# Mutations in a nanobody against a bacterial large polyvalent protein associated domain-containing protein

Target sequence: MKDERGLYYHPFPQNTHVRMYVRETGEGTCFRLWNSDDPNLWEEHGWVSYDAIRQASAMYKGEGFNPNEAYDIEVARELLRKTS

Starting nanobody, numbered sequentially along the chain: EVQLQESGGGLVQAGGSLRLSCAASGRTGRLLIVGWFRQAPGKEREFVAEILLGNGRTYYADSVKGRFTISRDNAKNTVYLQMNSLKPEDTAVYYCAARRDLLGPFEYWGQGTQVTVSS

The predicted pose of the binder on its target:
Amino acid sequence: MKDERGLYYHPFPQNTHVRMYVRETGEGTCFRLWNSDDPNLWEEHGWVSYDAIRQASAMYKGEGFNPNEAYDIEVARELLRKTS
Amino acid sequence: EVQLQESGGGLVQAGGSLRLSCAASGRTGRLLIVGWFRQAPGKEREFVAEILLGNGRTYYADSVKGRFTISRDNAKNTVYLQMNSLKPEDTAVYYCAARRDLLGPFEYWGQGTQVTVSS
């Protein structure tokens, strides 16, 4: 999907108020979270590289939410492939 | 802003059950994850359970799996913790917590509710 902020997918398909924007840069695939119910979140948080997501996920201890469940590199790469 | 209020704590015999409630008020649409933590005297606060509000997916600490169930009622902005087969080691102050980000720490905390499990 695409809008004025760029390409995105819904990390939670039942909640279309939350969008995960993706882009390709020299640092690789990057992600940025947007929430229509908290629009300041976009400005408070910037683009996060997949490498940073992998580091956060590697610190995951197996009990709680793993960032890979919402920062989905396979969905991001497919979305970028289809629209490039 | 967001406010969280726990209820449902109390004294219960081992093997018994309690249901905790976490009522959220204020700008609750900004929340993405709600969870439960607990702290026993002299111990560090530990993770118990959490639920992703966007899809209802749940996560549990190994020590409570199969005994505790986290659930939500989005219409009431309330998250529940059903605690079954309670043990004395479950005795703690239970805190509801919430966050608006998927990578950051829990930002909003309730005051806590005491759960005491007697043998």

The structures and binding effects described here, however plausible, are predictions and have not been measured.

## Step 1: arginine 30 to tyrosine

In the binder's CDR1, Arg30 lies against target Asp38 and forms a salt bridge with it. The model suggests that tyrosine leaves affinity far lower than in the starting design, which remains the parent. Tyr30 still touches Asp38 but cannot pair with its charge, and the rigid ring may be awkward here.

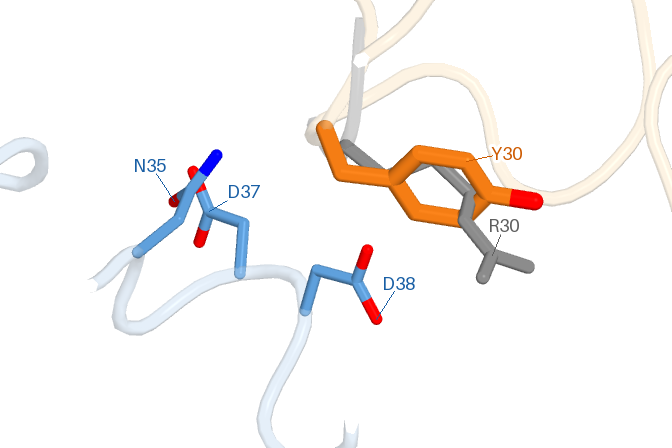
Arginine 30 to tyrosine near target Asn35, Asp37 and Asp38, with the old side chain gray, the new one orange and target residues blue. Each close-up shows one of several predicted models, with close polar atoms joined by dashes; some don't hold up in repeat predictions, and the text doesn't count them.

## Step 2: arginine 30 to glycine, arginine 57 to lysine

Binder Arg30 pairs with target Asp38, and Arg57 in CDR2 with target Glu69. For this double mutation, predicted binding is higher, and the variant becomes the parent. Lys57 keeps its salt bridge, Gly30 only grazes the target, and the backbone of binder Gly54 gains a hydrogen bond to target Asn15. Neither mutation can be credited alone, but the bridge at position 30 appears dispensable.

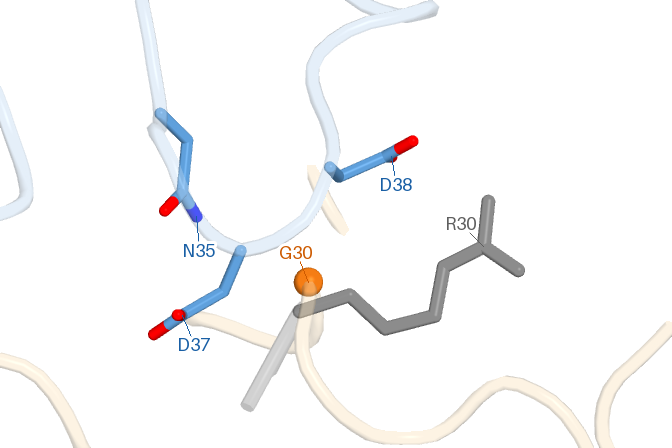
Arginine 30 to glycine beside target Asn35, Asp37 and Asp38.

## Step 3: aspartate 101 to glycine, leucine 103 to glutamate

In CDR3, Asp101 hydrogen-bonds to target His45, while Leu103 rests on target Ile53, Pro67 and Tyr71. The computed result is a large loss relative to the parent. No reliable pose emerges. Placing a charge on a hydrophobic patch is a plausible cause, although the glycine may contribute.

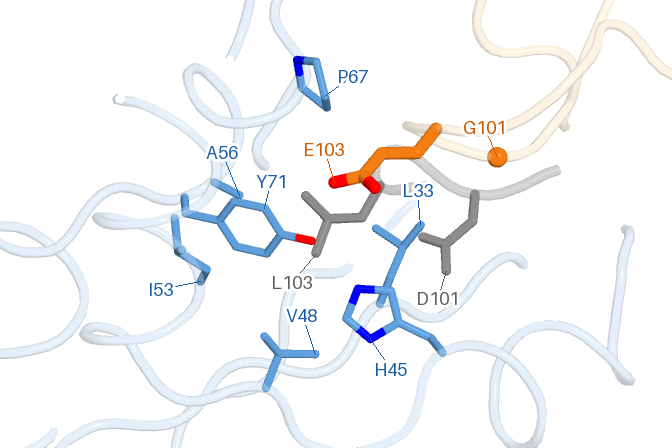
Leucine 103 to glutamate and aspartate 101 to glycine, with target His45, Ile53, Pro67 and Tyr71.

## Step 4: glycine 29 to serine, asparagine 55 to aspartate

Gly29 in CDR1 brushes target Asn35 and Asp37, and Asn55 in CDR2 lies against target Phe12. The model suggests that these mutations leave affinity far lower than before. Ser29 hydrogen-bonds to the Asp37 backbone, but Asp55 makes only faint contact with target Phe12 and Gln14, and the Gly54 bond to Asn15 disappears. A charge may be unwelcome beside the aromatic ring.

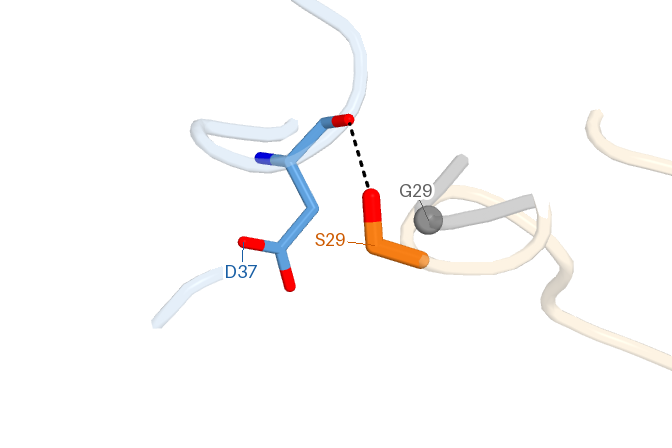
Glycine 29 to serine beside target Asp37.

## Step 5: glycine 29 to serine

Binder Gly29, at the fringe of target Asn35 and Asp37, now changes alone. Predicted binding is steady, and the parent is retained. Ser29 again bonds to the Asp37 backbone, to no evident benefit. This points to Asp55 as the source of the loss in step 4.

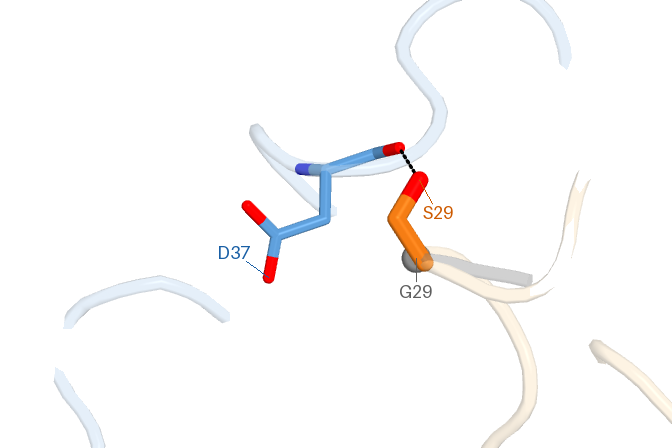
Glycine 29 to serine, with target Asp37.

## Step 6: aspartate 101 to leucine

Binder Asp101 touches and hydrogen-bonds to target His45. With leucine, the computed result is parity with the parent, which stays in place. Leu101 contacts target Leu41 and His45, while binder Leu32 and Arg100 gain contact with target Val18 and Leu41, respectively. Nonpolar packing seems to offset the lost hydrogen bond.

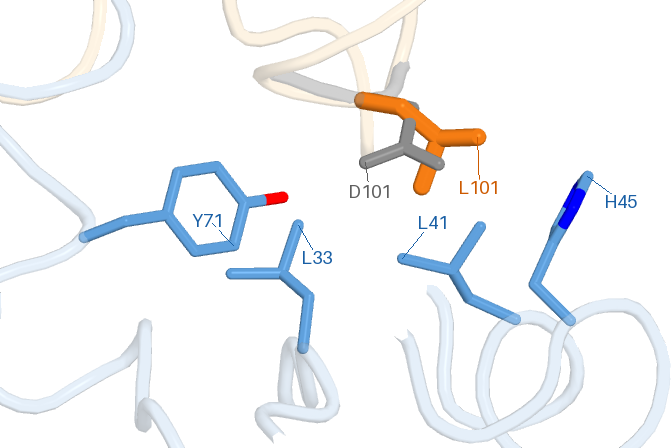
Aspartate 101 to leucine among target Leu33, Leu41, His45 and Tyr71.

## Step 7: asparagine 55 to arginine

Binder Asn55 sits against target Phe12. The model suggests that arginine leaves affinity far lower than before. The variant has no dependable placement on the target. Since aspartate also fares poorly, this position probably prefers a compact, neutral residue.

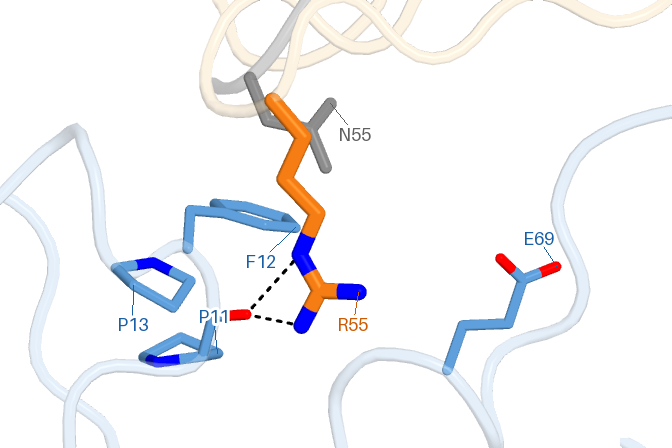
Asparagine 55 to arginine near target Pro11, Phe12, Pro13 and Glu69.

## Step 8: glycine 29 to asparagine, arginine 99 to methionine

Gly29 skims target Asn35 and Asp37, and Arg99 in CDR3 just reaches target Phe65. For this pair, predicted binding is steady, and neither mutation is kept. Asn29 bonds to the Asp37 backbone, Met99 makes no lasting contact, and binder Leu102 loses target Tyr71. Both mutated positions appear peripheral.

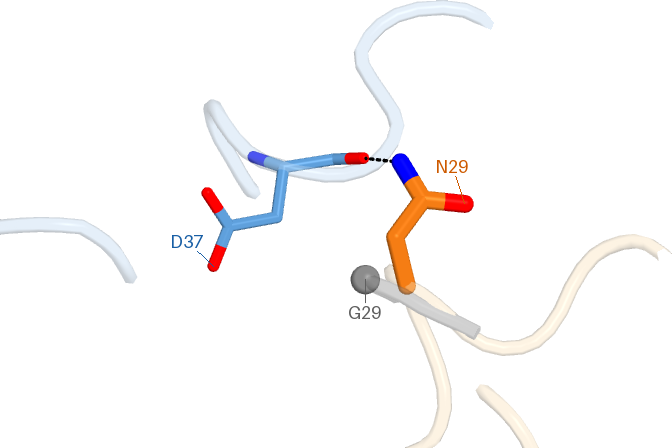
Glycine 29 to asparagine beside target Asp37.

## Step 9: leucine 52 to serine, leucine 103 to aspartate

Leu52 in CDR2 contacts target Phe12 and Phe65, while Leu103 covers target Ile53, Pro67 and Tyr71. The computed result is a large loss relative to the parent. The complex cannot be modelled with confidence. Both mutations put small polar groups against hydrophobic surfaces, so either could be responsible.

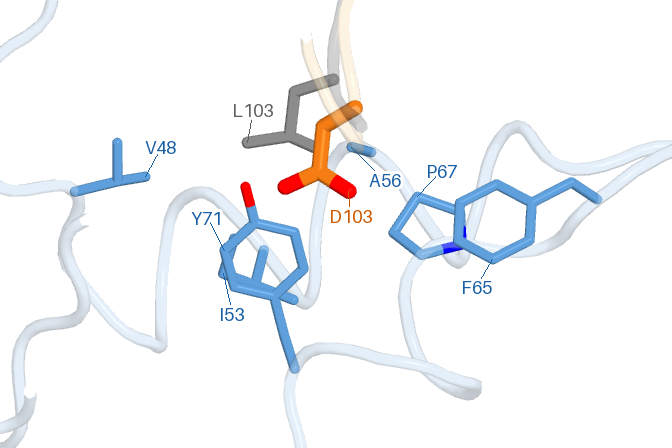
Leucine 103 to aspartate, laid onto the parent's pose, with target Ile53, Phe65, Pro67 and Tyr71.

## Step 10: tyrosine 59 to arginine

Tyr59 in CDR2 lies across target Gly64, Phe65 and Glu69 and hydrogen-bonds to the glutamate. The model suggests that arginine leaves affinity far lower than before. No convincing pose is found. Although arginine could pair with Glu69, it probably cannot replace the flat ring and its well-placed hydroxyl.

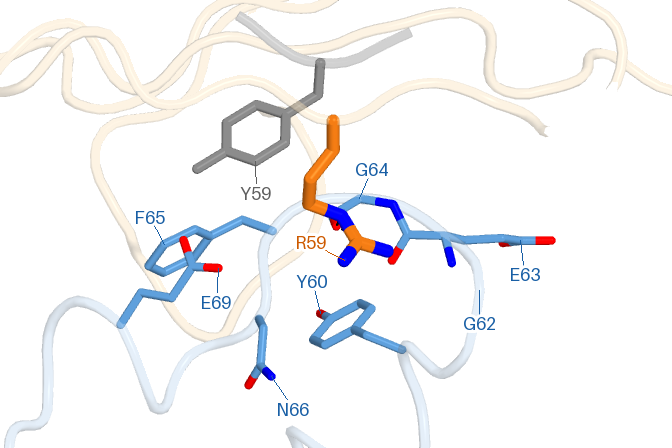
Tyrosine 59 to arginine near target Gly64, Phe65 and Glu69.

## Step 11: leucine 32 to isoleucine, leucine 103 to threonine

Leu32 in CDR1 lightly touches target Val18, Leu33 and Asn35, and Leu103 rests on target Ile53, Pro67 and Tyr71. For these mutations, predicted binding is much lower. Ile32 packs against target Phe12 and Val18, but Thr103 retains only Pro67. Binder Leu102 gains target Ala70, while the Gly54 bond to Asn15 and the binder's Arg100 bridge to target Asp38 are lost. Threonine may be too short for its patch, though its effect is not isolated.

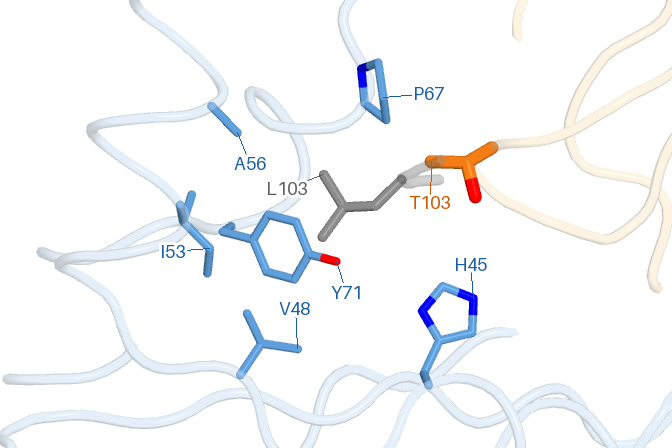
Leucine 103 to threonine near target Ile53, Pro67 and Tyr71.

## Step 12: leucine 102 to tryptophan

Leu102 in CDR3 nestles among target Phe12, Leu33, Phe65 and Tyr71. With tryptophan, the computed result is a large loss relative to the parent. Trp102 keeps those neighbors and adds target Pro11, Met20 and Ala70. Binder Arg27 gains bridges to target Asp38 and Glu44, and the hydrogen bond to target His45 passes from Asp101 to the Arg100 backbone. These contacts do not explain the loss, but the ring may overfill the pocket.

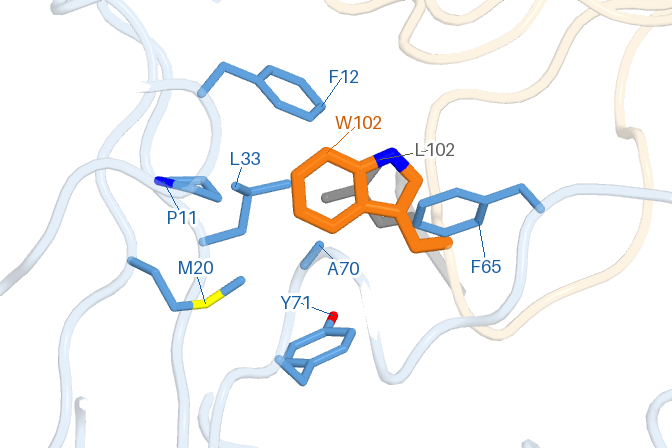
Leucine 102 to tryptophan among target Phe12, Met20, Leu33, Phe65 and Tyr71.

## Step 13: glycine 30 to serine, leucine 52 to isoleucine

Binder Gly30 grazes target Asn35, Asp37 and Asp38, and Leu52 contacts target Phe12 and Phe65. The model suggests that the pair leaves affinity lower than before. Ile52 keeps both phenylalanines, Ser30 touches Asp38, and binder Arg27 bridges to that aspartate. The Gly54 bond to Asn15 is lost, which may matter, but neither mutation can be singled out.

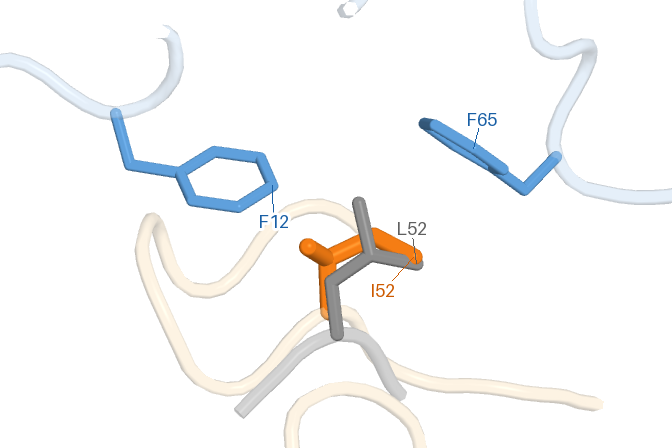
Leucine 52 to isoleucine against target Phe12 and Phe65.

## Step 14: leucine 103 to glycine

Binder Leu103 covers target Ile53, Pro67 and Tyr71. For glycine, predicted binding is much lower. Only a marginal contact with Tyr71 survives. Despite some new packing by binder Leu32 and Leu102, Tyr59 loses its packing against Glu69, Leu102 leaves Phe65, and Gly54 no longer bonds to Asn15. The leucine side chain therefore seems to steady the wider interface.

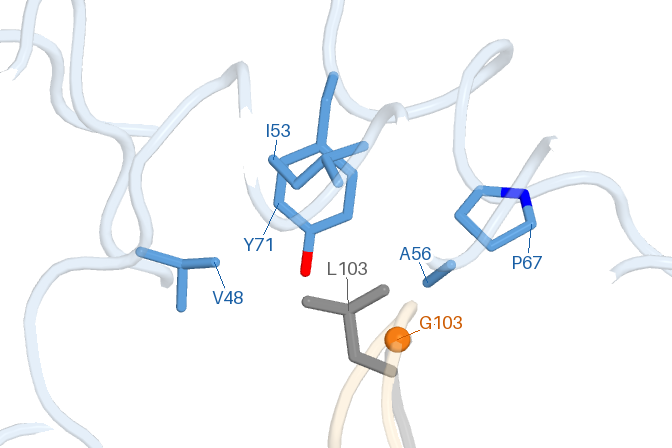
Leucine 103 to glycine near target Ile53, Pro67 and Tyr71.

## Step 15: leucine 103 to aspartate

Binder Leu103, seated on target Ile53, Pro67 and Tyr71, becomes aspartate with no accompanying mutation. The computed result is a large loss relative to the parent. Again no reliable pose emerges, probably because a carboxylate is costly to bury here. Aspartate alone could account for step 9, leaving the effect of Ser52 unknown.

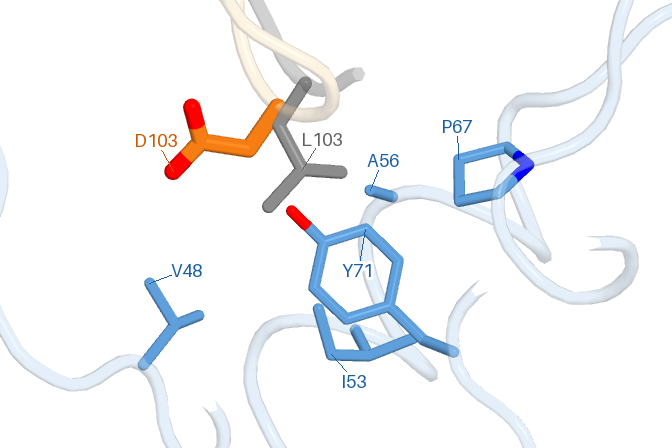
Leucine 103 to aspartate, laid onto the parent's pose, with target Val48, Ile53, Pro67 and Tyr71.

## Step 16: glycine 54 to serine

Gly54 in CDR2 hydrogen-bonds to target Asn15 through its backbone. The model suggests that serine leaves affinity higher than before, and the variant becomes the parent. Ser54 also bonds to Asn15 and fits against both it and target Phe12, while binder Asn55 gives up Phe12. The small polar side chain likely adds packing without sacrificing the hydrogen bond.

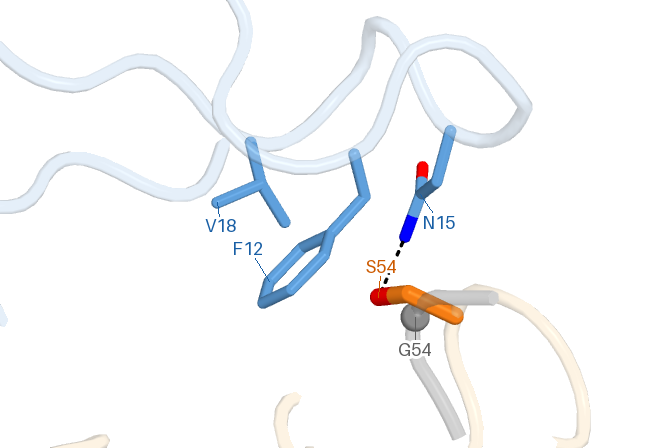
Glycine 54 to serine beside target Phe12, Asn15 and Val18.

## Step 17: aspartate 101 to tryptophan

Binder Asp101 lies against target His45 and hydrogen-bonds to it. For tryptophan, predicted binding is higher, and this variant becomes the parent. Trp101 spans target Leu33, Leu41 and His45, and binder Leu103 settles against target Ile53. The broad ring reaches Leu33, which leucine does not in step 6, and this may be why it more than repays the lost bond.

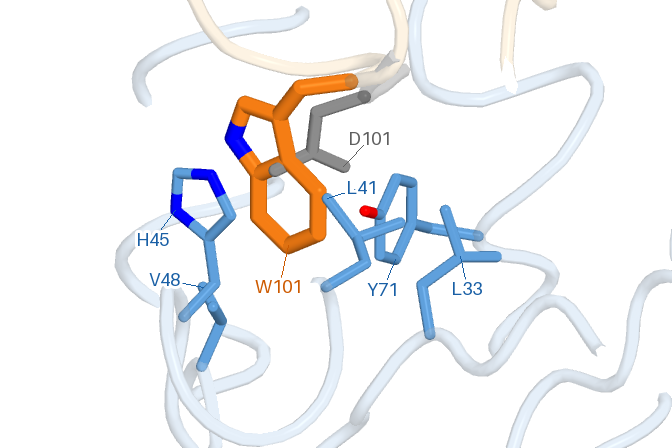
Aspartate 101 to tryptophan among target Leu33, Leu41 and His45.

## Step 18: isoleucine 33 to phenylalanine, arginine 100 to phenylalanine

Ile33 in CDR1 contacts target Phe65, and Arg100 in CDR3 forms salt bridges with target Asp38 and Glu44. The computed result is a large loss relative to the parent. The variant's position on the target is uncertain. Crowding near Phe65, removal of the bridges, or both may be the cause.

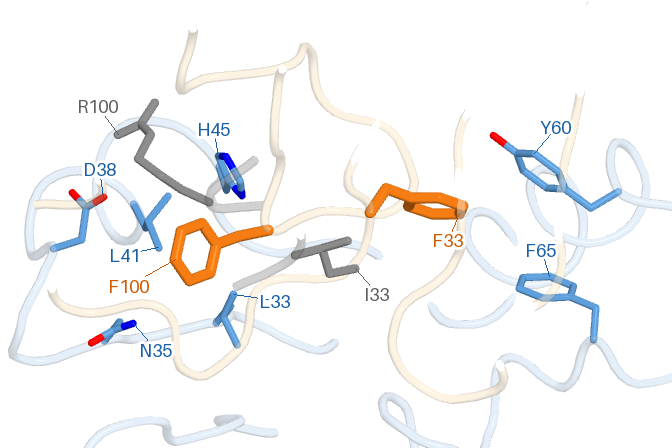
Arginine 100 to phenylalanine and isoleucine 33 to phenylalanine, with target Asp38, Leu41 and Phe65.

## The final design and the target's preferences

The best design is the step 17 variant, which carries Gly30, Ser54, Lys57 and Trp101. It is predicted to bind far better than the starting nanobody, with a confidently modelled interface.

Final sequence: EVQLQESGGGLVQAGGSLRLSCAASGRTGGLLIVGWFRQAPGKEREFVAEILLSNGKTYYADSVKGRFTISRDNAKNTVYLQMNSLKPEDTAVYYCAARRWLLGPFEYWGQGTQVTVSS

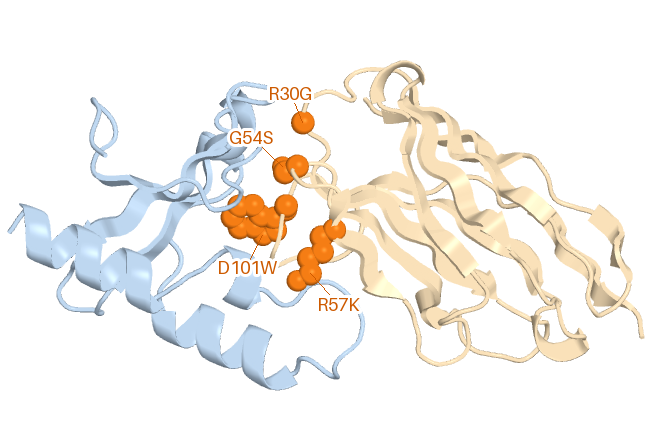
The final complex, with the target pale blue, the binder pale orange and side chains that differ from the start as orange spheres.

The predictions favor a hydrophobic center with closely matched side chains. Binder Leu102 fits among target Phe12, Leu33, Phe65 and Tyr71, Leu103 covers Val48, Ile53, Pro67 and Tyr71, and a large aromatic at 101 spans Leu33, Leu41 and His45. Binder Ile33, Leu52 and Tyr59 surround target Phe65, and framework Glu50 hydrogen-bonds to its backbone.

Around this center, the favored design has a small hydrogen-bonding residue at 54 for target Asn15 and a neutral one at 55. Binder Lys57 and Tyr59 engage target Glu69, Arg100 pairs with Asp38 and Glu44, and Arg27 also reaches Asp38. Extra hydrogen bonds from position 29 bring no predicted gain.

The predictions argue against shortened or acidic residues at binder position 103, tryptophan at 102, aspartate or arginine at 55, arginine at 59, tyrosine at 30, and phenylalanines at 33 and 100 together.